Side-chain replacements in a nanobody against an SH3 domain-containing protein

The target is an SH3 domain-containing protein from Thermomonosporaceae.

Target sequence: MKTLYKAAIAVMAGVMGTGTVAVPAAFADAGPAGVPVAVPAVNAYAKGLVTSHHRLAIRARPTTHSRVLGHLHPGQIVDIKCWARGQSVHGDRTWYRLGISTPEWVAGRYIRIIKGRVHHC

Starting nanobody, numbered sequentially along its chain: QWQLVESGGGLVQAGGSLRLSCTASGFDVSDVDVGWYRQTAGNEREWVAFILEWGSTRYADSVKGRFTISRDNAKNTVYLQMNSLKPEDTAVYYCAADDHSGPPGEDYWGQGTPVTVSS

The two are predicted to dock like this:
Amino acid sequence: MKTLYKAAIAVMAGVMGTGTVAVPAAFADAGPAGVPVAVPAVNAYAKGLVTSHHRLAIRARPTTHSRVLGHLHPGQIVDIKCWARGQSVHGDRTWYRLGISTPEWVAGRYIRIIKGRVHHC
Amino acid sequence: QWQLVESGGGLVQAGGSLRLSCTASGFDVSDVDVGWYRQTAGNEREWVAFILEWGSTRYADSVKGRFTISRDNAKNTVYLQMNSLKPEDTAVYYCAADDHSGPPGEDYWGQGTPVTVSS
Repeated sequence: MKTLYKAAIAVMAGVMGTGTVAVPAAFADAGPAGVPVAVPAVNAYAKGLVTSHHRLAIRARPTTHSRVLGHLHPGQIVDIKCWARGQSVHGDRTWYRLGISTPEWVAGRYIRIIKGRVHHC
Repeated sequence: QWQLVESGGGLVQAGGSLRLSCTASGFDVSDVDVGWYRQTAGNEREWVAFILEWGSTRYADSVKGRFTISRDNAKNTVYLQMNSLKPEDTAVYYCAADDHSGPPGEDYWGQGTPVTVSS
């Protein structure tokens, strides 16, 4: 896994001041200084886009060694309940729990969160 | 120290084209997933396209066939070529990078470049 420094403050400082760009209202500091990550309403699941080229296995646990429960399809948008660390898949240890009652997991490497925020489980 | 800077936005007539650029400093665009998002006033940010670290690309249904994402590693820049623009494409466009090394939602974001498509 390549080491990068995440710099939400440095992104804001890249506009040379306290200015902010247009951002979602949940992070209400105005002006162009970096785009803060929006903080969605607490009671909504995030939306995840399946980014794999082939169908994506749904697993009973956050590992590729657990039982396959089904599949998601490329381009499918699904509800994401929370995230946890599990087996590394292409350098990404994030696994997402789907927004259903039964624990079902997908490798985070193949999910892009496109709406909302995902909390740790 | 890490920055993403969008450029190339502006005013264009419907049916026209624009190319947006997202230039990174402090890290290599070849080491991360890069996405484009857009936002209109009062609405949540909408995903548009992304390019994975290894080069695979994905598009929102609303832009498939009209927009193309690409990467130039020598210039450390990700592009969004926008063709056949429609008034509904009017938004502020942001790029964001994800290195998969930390918790979800800790992406690096640019400050945005506005695009207006007039009819």

All structures and changes in binding described here come from computation, not measurement.

Candidate 1. The starting nanobody is the first reference. The replacement is aspartate 107 to proline in its CDR3, where the aspartate only grazes target Lys6 and Arg112. The binder with this replacement is predicted to underperform the reference, which stands. No reliable pose emerges, so contacts cannot explain the loss, although proline may restrict the loop unfavorably.

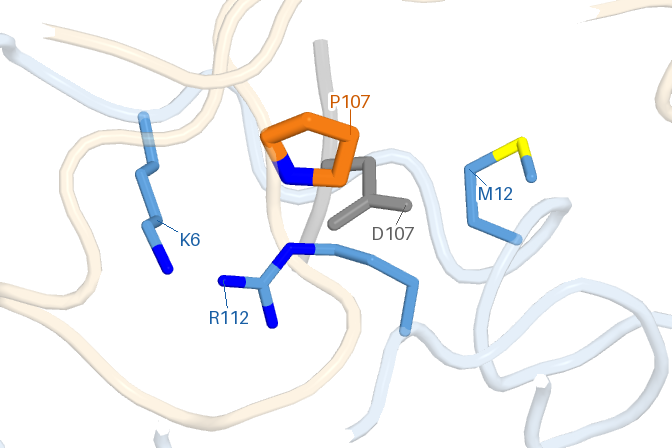
Aspartate 107 to proline, with the old side chain gray, the new one orange and target Lys6, Met12 and Arg112 blue. Throughout, dashed lines are the polar contacts of just the one model drawn; the text goes by what most predictions agree on, which may be fewer bonds.

Candidate 2. CDR3 takes two replacements, aspartate 98 to glutamine and glycine 105 to proline. Asp98 forms salt bridges with target Lys6 and Arg112, while Gly105 has no lasting contact. The pair pushes predicted binding sharply upward and becomes the reference. Gln98 lies against target Arg112, and Pro105 takes over target Thr94 from binder Pro104. In the shifted pose, binder Pro103 gains target Arg85, Arg93 and Thr94. A stiffer loop may suit this surface, but neither replacement can be credited alone.

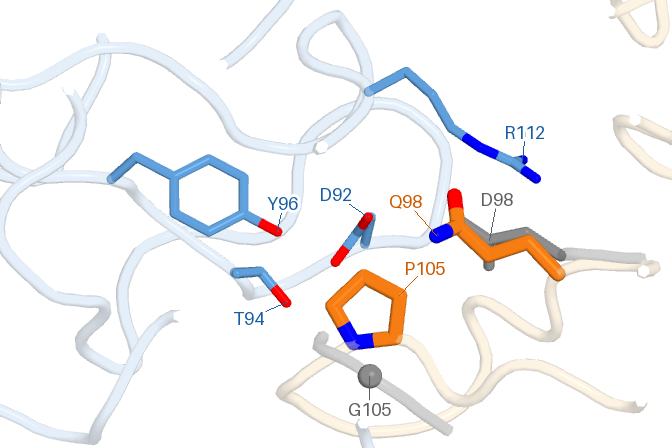
Aspartate 98 to glutamine and glycine 105 to proline near target Asp92, Thr94, Tyr96 and Arg112, with the old binder overlaid on the new pose.

Candidate 3. The replacements are leucine 52 to proline and tryptophan 54 to aspartate, both in CDR2. Leu52 touches target Thr51, while Trp54 hydrogen-bonds to target His53 and rests against Arg109 and Tyr110. The modelled affinity trails far behind that of the reference, which is kept. The binder cannot be placed with confidence; lost aromatic surface or a distorted loop could be responsible.

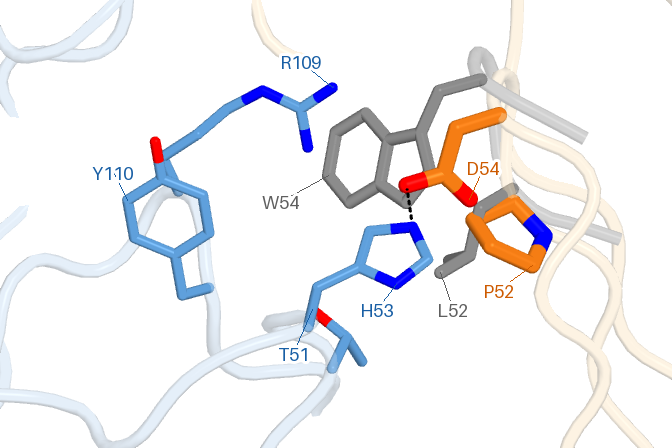
Leucine 52 to proline and tryptophan 54 to aspartate, with target Thr51, His53, Arg109 and Tyr110.

Candidate 4. Aspartate 107 to glutamine alters a CDR3 residue that now brushes target Ala25 and Arg112. Relative to the reference, the replacement is expected to benefit binding, and it is carried forward. Gln107 only skims target Ile113, but the pose adjusts, bringing binder Phe50 onto target Ile114 and binder Leu52 onto target Arg112. The benefit is therefore probably indirect.

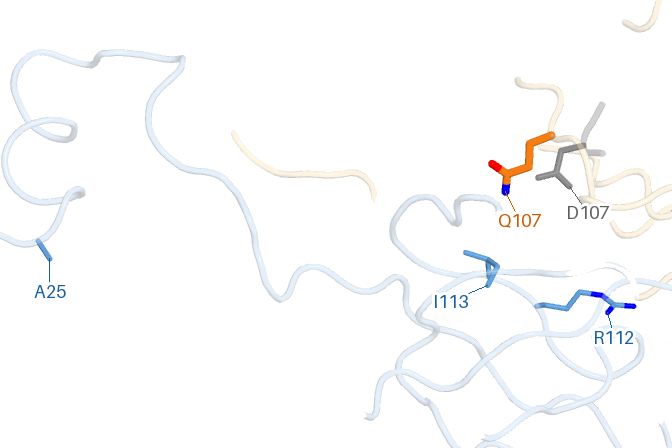
Aspartate 107 to glutamine, with target Ala25, Arg112 and Ile113.

Candidate 5. In CDR1, aspartate 33 to glutamine replaces a side chain that lies against target Arg112 and pairs with its charge. Built from the reference, this variant is the weaker binder in prediction and is set aside. Gln33 hydrogen-bonds to the same arginine, while binder Glu53 moves its salt bridge from target Arg109 to Arg112. The longer side chain may fit this spot less well.

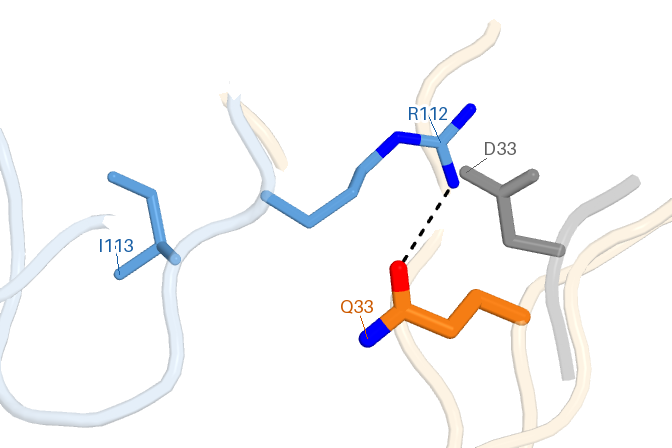
Aspartate 33 to glutamine beside target Arg112 and Ile113.

Candidate 6. Phenylalanine 50 to leucine accompanies leucine 52 to tryptophan in CDR2. Phe50 covers target Leu49, Arg112 and Ile114, and Leu52 meets target Thr51 and Arg112. The binder with both is computed to fall far short of the reference, which stays. Each new side chain contacts only target Thr51, and binder Trp47 loses target Ile114. Redistributing the bulk seems to draw the binder off the hydrophobic patch on the target's strands.

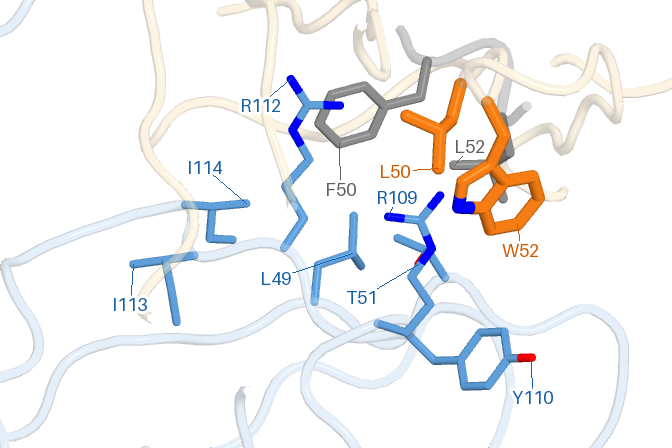
Phenylalanine 50 to leucine and leucine 52 to tryptophan, with target residues including Leu49, Thr51, Arg112 and Ile114.

Candidate 7. Leucine 52 to histidine is paired with proline 103 to serine in CDR3. Leu52 touches target Thr51 and Arg112, and Pro103 sits against target Trp83, Arg93 and Thr94. The pair drives predicted binding steeply downward and is dropped. His52 hydrogen-bonds to the backbone of target Thr51, and Ser103 to target Thr94, but binder Asp33 loses target Arg112. The new polar bonds apparently do not repay the lost packing.

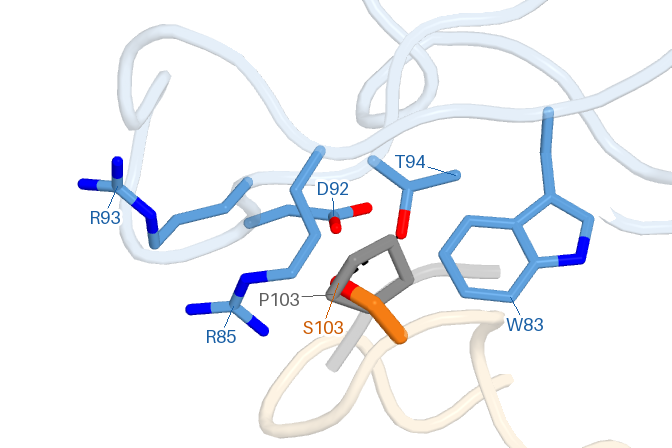
Proline 103 to serine near target Trp83, Arg93 and Thr94, with the old binder overlaid on the new pose.

Candidate 8. Proline 104 to alanine changes a CDR3 residue resting on target Trp83. The replacement is predicted to be strongly detrimental to binding, so the reference keeps its proline. Ala104 still touches the tryptophan, but the pose moves and binder His100 loses a hydrogen bond to target Arg112. The proline ring probably shapes the loop as well as supplying a contact.

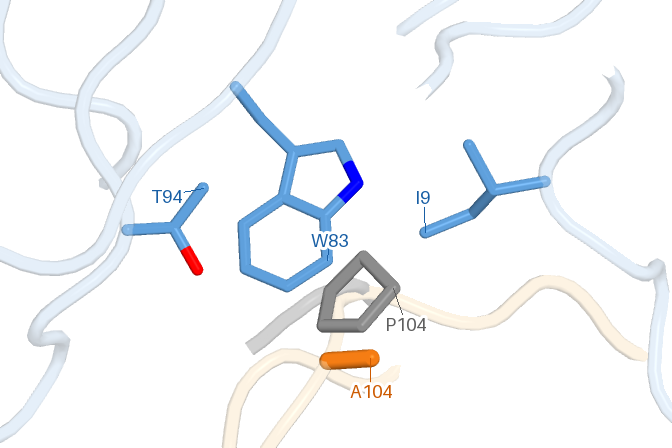
Proline 104 to alanine, with target Ile9, Trp83 and Thr94.

Candidate 9. Phenylalanine 50 to leucine now comes alone, removing the CDR2 ring that spans target Leu49, Arg112 and Ile114. The variant is modelled as a weaker binder than the reference and is not retained. Of those partners, Leu50 keeps only Arg112. Leucine is hydrophobic too, but seems too small to cover the patch.

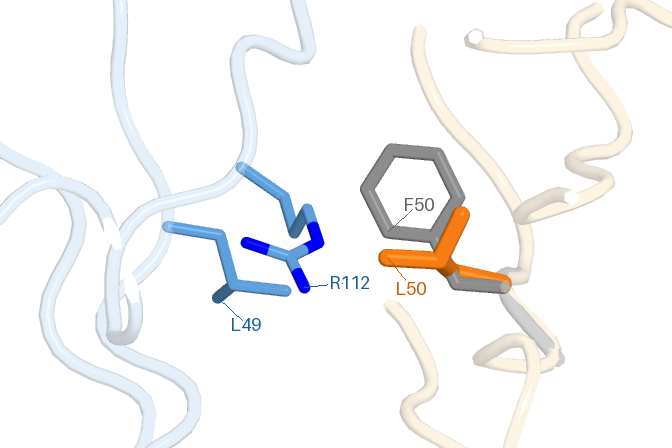
Phenylalanine 50 to leucine near target Leu49 and Arg112, with the old binder overlaid on the new pose.

Candidate 10. Aspartate 33 to threonine in CDR1 comes with serine 56 to glycine in CDR2. Asp33 forms a salt bridge with target Arg112, and Ser56 scarcely reaches target His53. This binder is predicted to outbind the reference and takes its place. Thr33 both hydrogen-bonds to and lies against target Arg112, while Gly56 has no steady partner. Binder Glu53 now supplies the salt bridge to that arginine, and framework Tyr37 bonds to the backbone of target Ile113. A compact polar residue may suit position 33, though the glycine could also contribute.

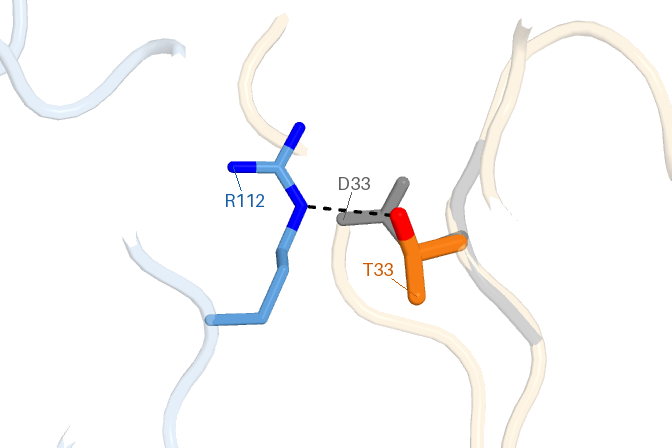
Aspartate 33 to threonine beside target Arg112, with the old binder overlaid on the new pose.

Candidate 11. Aspartate 28 to threonine in CDR1 joins glutamine 107 to proline in CDR3. Asp28 makes no lasting contact, and Gln107 grazes target Ile113. Together they push computed binding far downward, leaving the reference unchanged. Neither new residue engages the target, yet the binder adopts a different pose. Their own contacts do not explain the result.

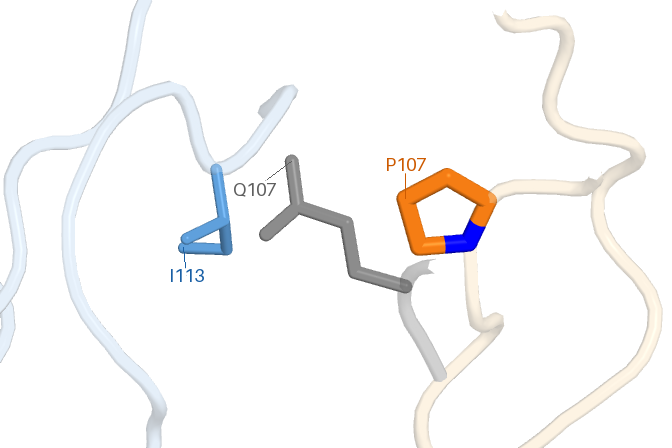
Glutamine 107 to proline, with target Ile113.

Candidate 12. Threonine 33 to serine removes a methyl group from the CDR1 residue that presses against and hydrogen-bonds to target Arg112. The expected affinity trails that of the reference by a wide margin, and threonine stays. Ser33 preserves the hydrogen bond but loses the packing. Since glutamine also offers a hydrogen bond here, threonine's value probably lies in its short, branched shape.

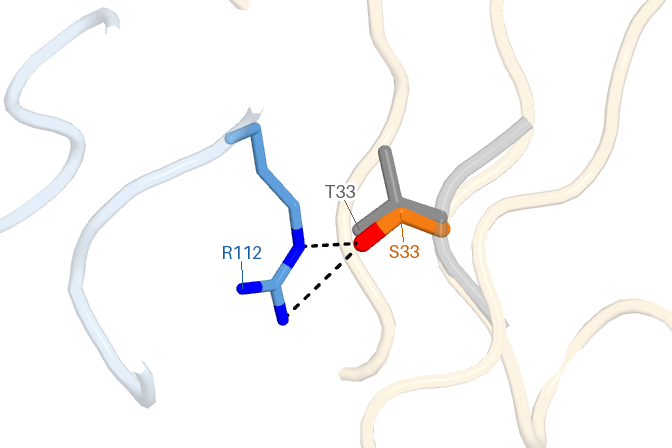
Threonine 33 to serine beside target Arg112.

Candidate 13. The replacements are glutamate 53 to tryptophan in CDR2 and proline 103 to glutamine in CDR3. Glu53 pairs with target Arg112, and Pro103 contacts target Trp83, Arg85 and Arg93. Relative to the reference, the combination is predicted to be highly detrimental and is discarded. No dependable pose is available, so the lost charge and the lost ring are only possible causes.

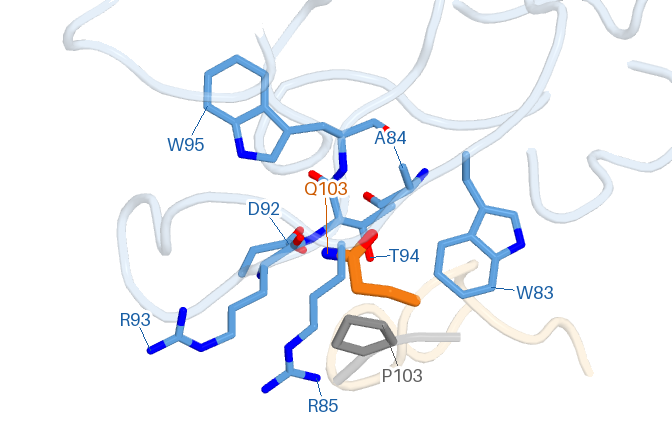
Proline 103 to glutamine near target Trp83, Arg85 and Arg93, with the variant overlaid on the earlier pose.

Candidate 14. CDR3 receives histidine 100 to serine and glutamate 106 to serine. His100 hydrogen-bonds to target Asp92, Tyr96 and the Gly108 backbone, and also touches Thr94 and Arg112; Glu106 has no stable contact. This variant is by far the weaker binder in prediction, so the reference holds. Ser100 merely brushes target Gly91 and Asp92, and Ser106 remains unengaged. Loss of the histidine's network is the likelier cause, although it is not tested alone.

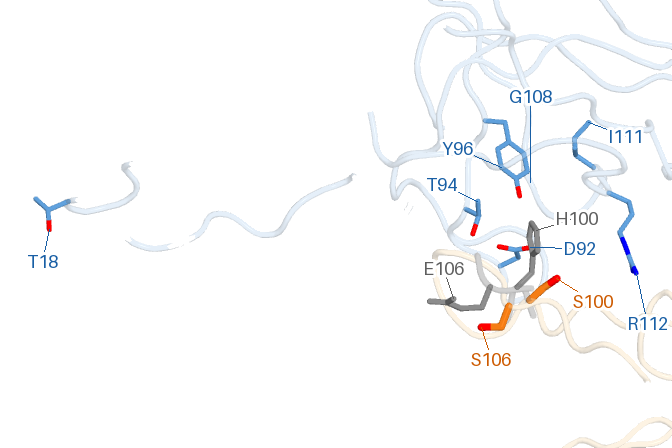
Histidine 100 to serine and glutamate 106 to serine, with target residues including Asp92, Tyr96, Gly108 and Arg112.

Candidate 15. Tryptophan 54 to glutamine is combined with histidine 100 to glutamate. In CDR2, Trp54 lies against target Arg109, while His100 holds the network just described. The binder with both is predicted to underperform the reference greatly and is set aside. Its placement is uncertain, but glutamate could be repelled by target Asp92, and glutamine offers the arginine no aromatic face.

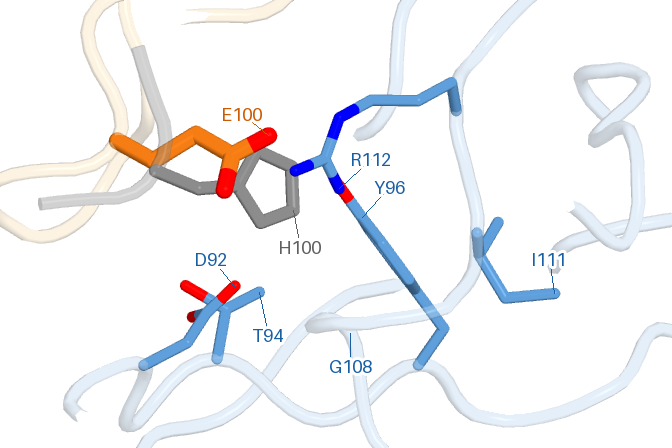
Histidine 100 to glutamate near target Asp92, Tyr96 and Gly108, with the variant overlaid on the earlier pose.

Candidate 16. Threonine 33 to aspartate and glutamate 53 to leucine change two partners of target Arg112, one hydrogen-bonded to it and the other salt-bridged. The pair sends modelled binding sharply downward and is not kept. Asp33 touches the arginine and makes a backbone hydrogen bond but no salt bridge, while Leu53 hardly reaches target Arg109. In this setting, an acid at binder position 33 seems unable to substitute for one at 53.

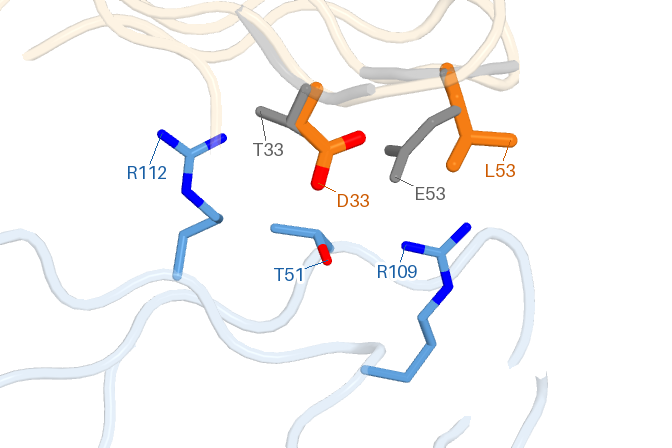
Threonine 33 to aspartate and glutamate 53 to leucine near target Thr51, Arg109 and Arg112, with the old binder overlaid on the new pose.

Candidate 17. Phenylalanine 27 to valine in CDR1 accompanies phenylalanine 50 to tryptophan in CDR2. Phe27 has no steady target partner, whereas Phe50 covers target Leu49, Arg112 and Ile114. The predicted affinity falls far below that of the reference, which stands. Trp50 keeps those contacts and adds target Thr51 and Ile113, so lost contact is no explanation. The larger ring may crowd the site, or valine may support CDR1 poorly.

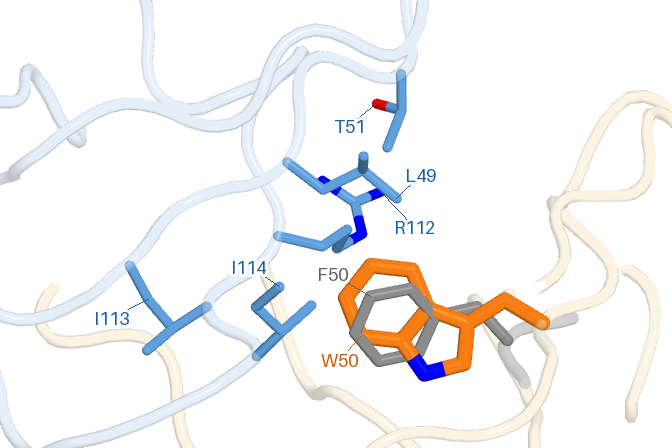
Phenylalanine 50 to tryptophan, with target Leu49, Thr51, Arg112, Ile113 and Ile114.

Candidate 18. Glutamine 107 to proline is made alone, at the CDR3 position that skims target Ile113. Relative to the reference, it is expected to be severely detrimental to binding and is rejected. Pro107 has no lasting contact, and the shifted binder loses the salt bridges from its Glu44 and Glu53 to target Lys115 and Arg112, respectively. Every candidate with proline here loses ground, suggesting that the loop needs a backbone conformation that proline disfavors.

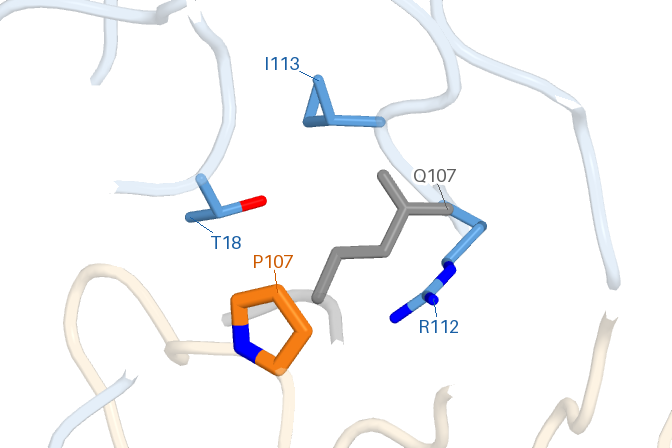
Glutamine 107 to proline, with target Thr18, Arg112 and Ile113.

The best design overall is candidate 10, which has a confidently modelled interface and is predicted to bind far better than the start. It carries aspartate 33 to threonine, serine 56 to glycine, aspartate 98 to glutamine, glycine 105 to proline and aspartate 107 to glutamine.

Final sequence: QWQLVESGGGLVQAGGSLRLSCTASGFDVSDVTVGWYRQTAGNEREWVAFILEWGGTRYADSVKGRFTISRDNAKNTVYLQMNSLKPEDTAVYYCAAQDHSGPPPEQYWGQGTPVTVSS

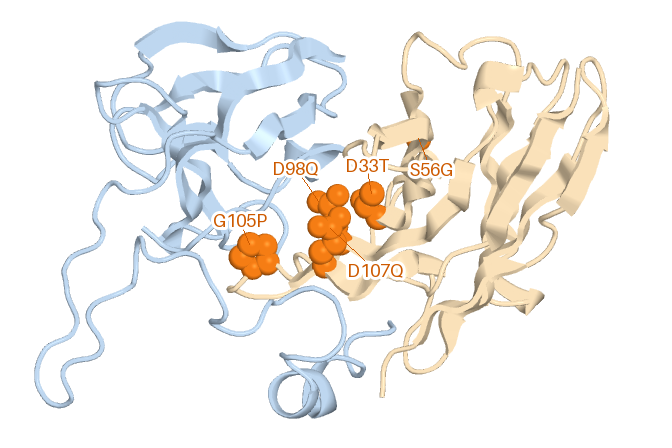
The whole final complex, with the target pale blue, the binder pale orange and the side chains that differ from the start as orange spheres.

The predictions favor a binder that surrounds target Arg112 with a small, branched polar residue at 33, an acid at 53 and glutamine at 98. They favor aromatic cover of target Leu49 and Ile114 by binder Trp47 and Phe50, supported by framework Tyr37 and Glu44 along the target strand from Ile113 to Lys115. In CDR2, Leu52 and Trp54 supply packing against target Thr51 and Arg109. In CDR3, the preferred arrangement is His100 bonded to target Asp92 and Tyr96, followed by prolines at 103 to 105 against target Trp83 and glutamine at 107.

Single replacements in the binder argue against proline at 107, alanine at 104, leucine at 50, and serine or glutamine at 33. Changes at 52, 53, 54, 100 and 103, and tryptophan at 50, are also disfavored, though only on the evidence of paired replacements. Throughout, the predictions seem to reward close fit and loop shape more than an added contact or hydrogen bond.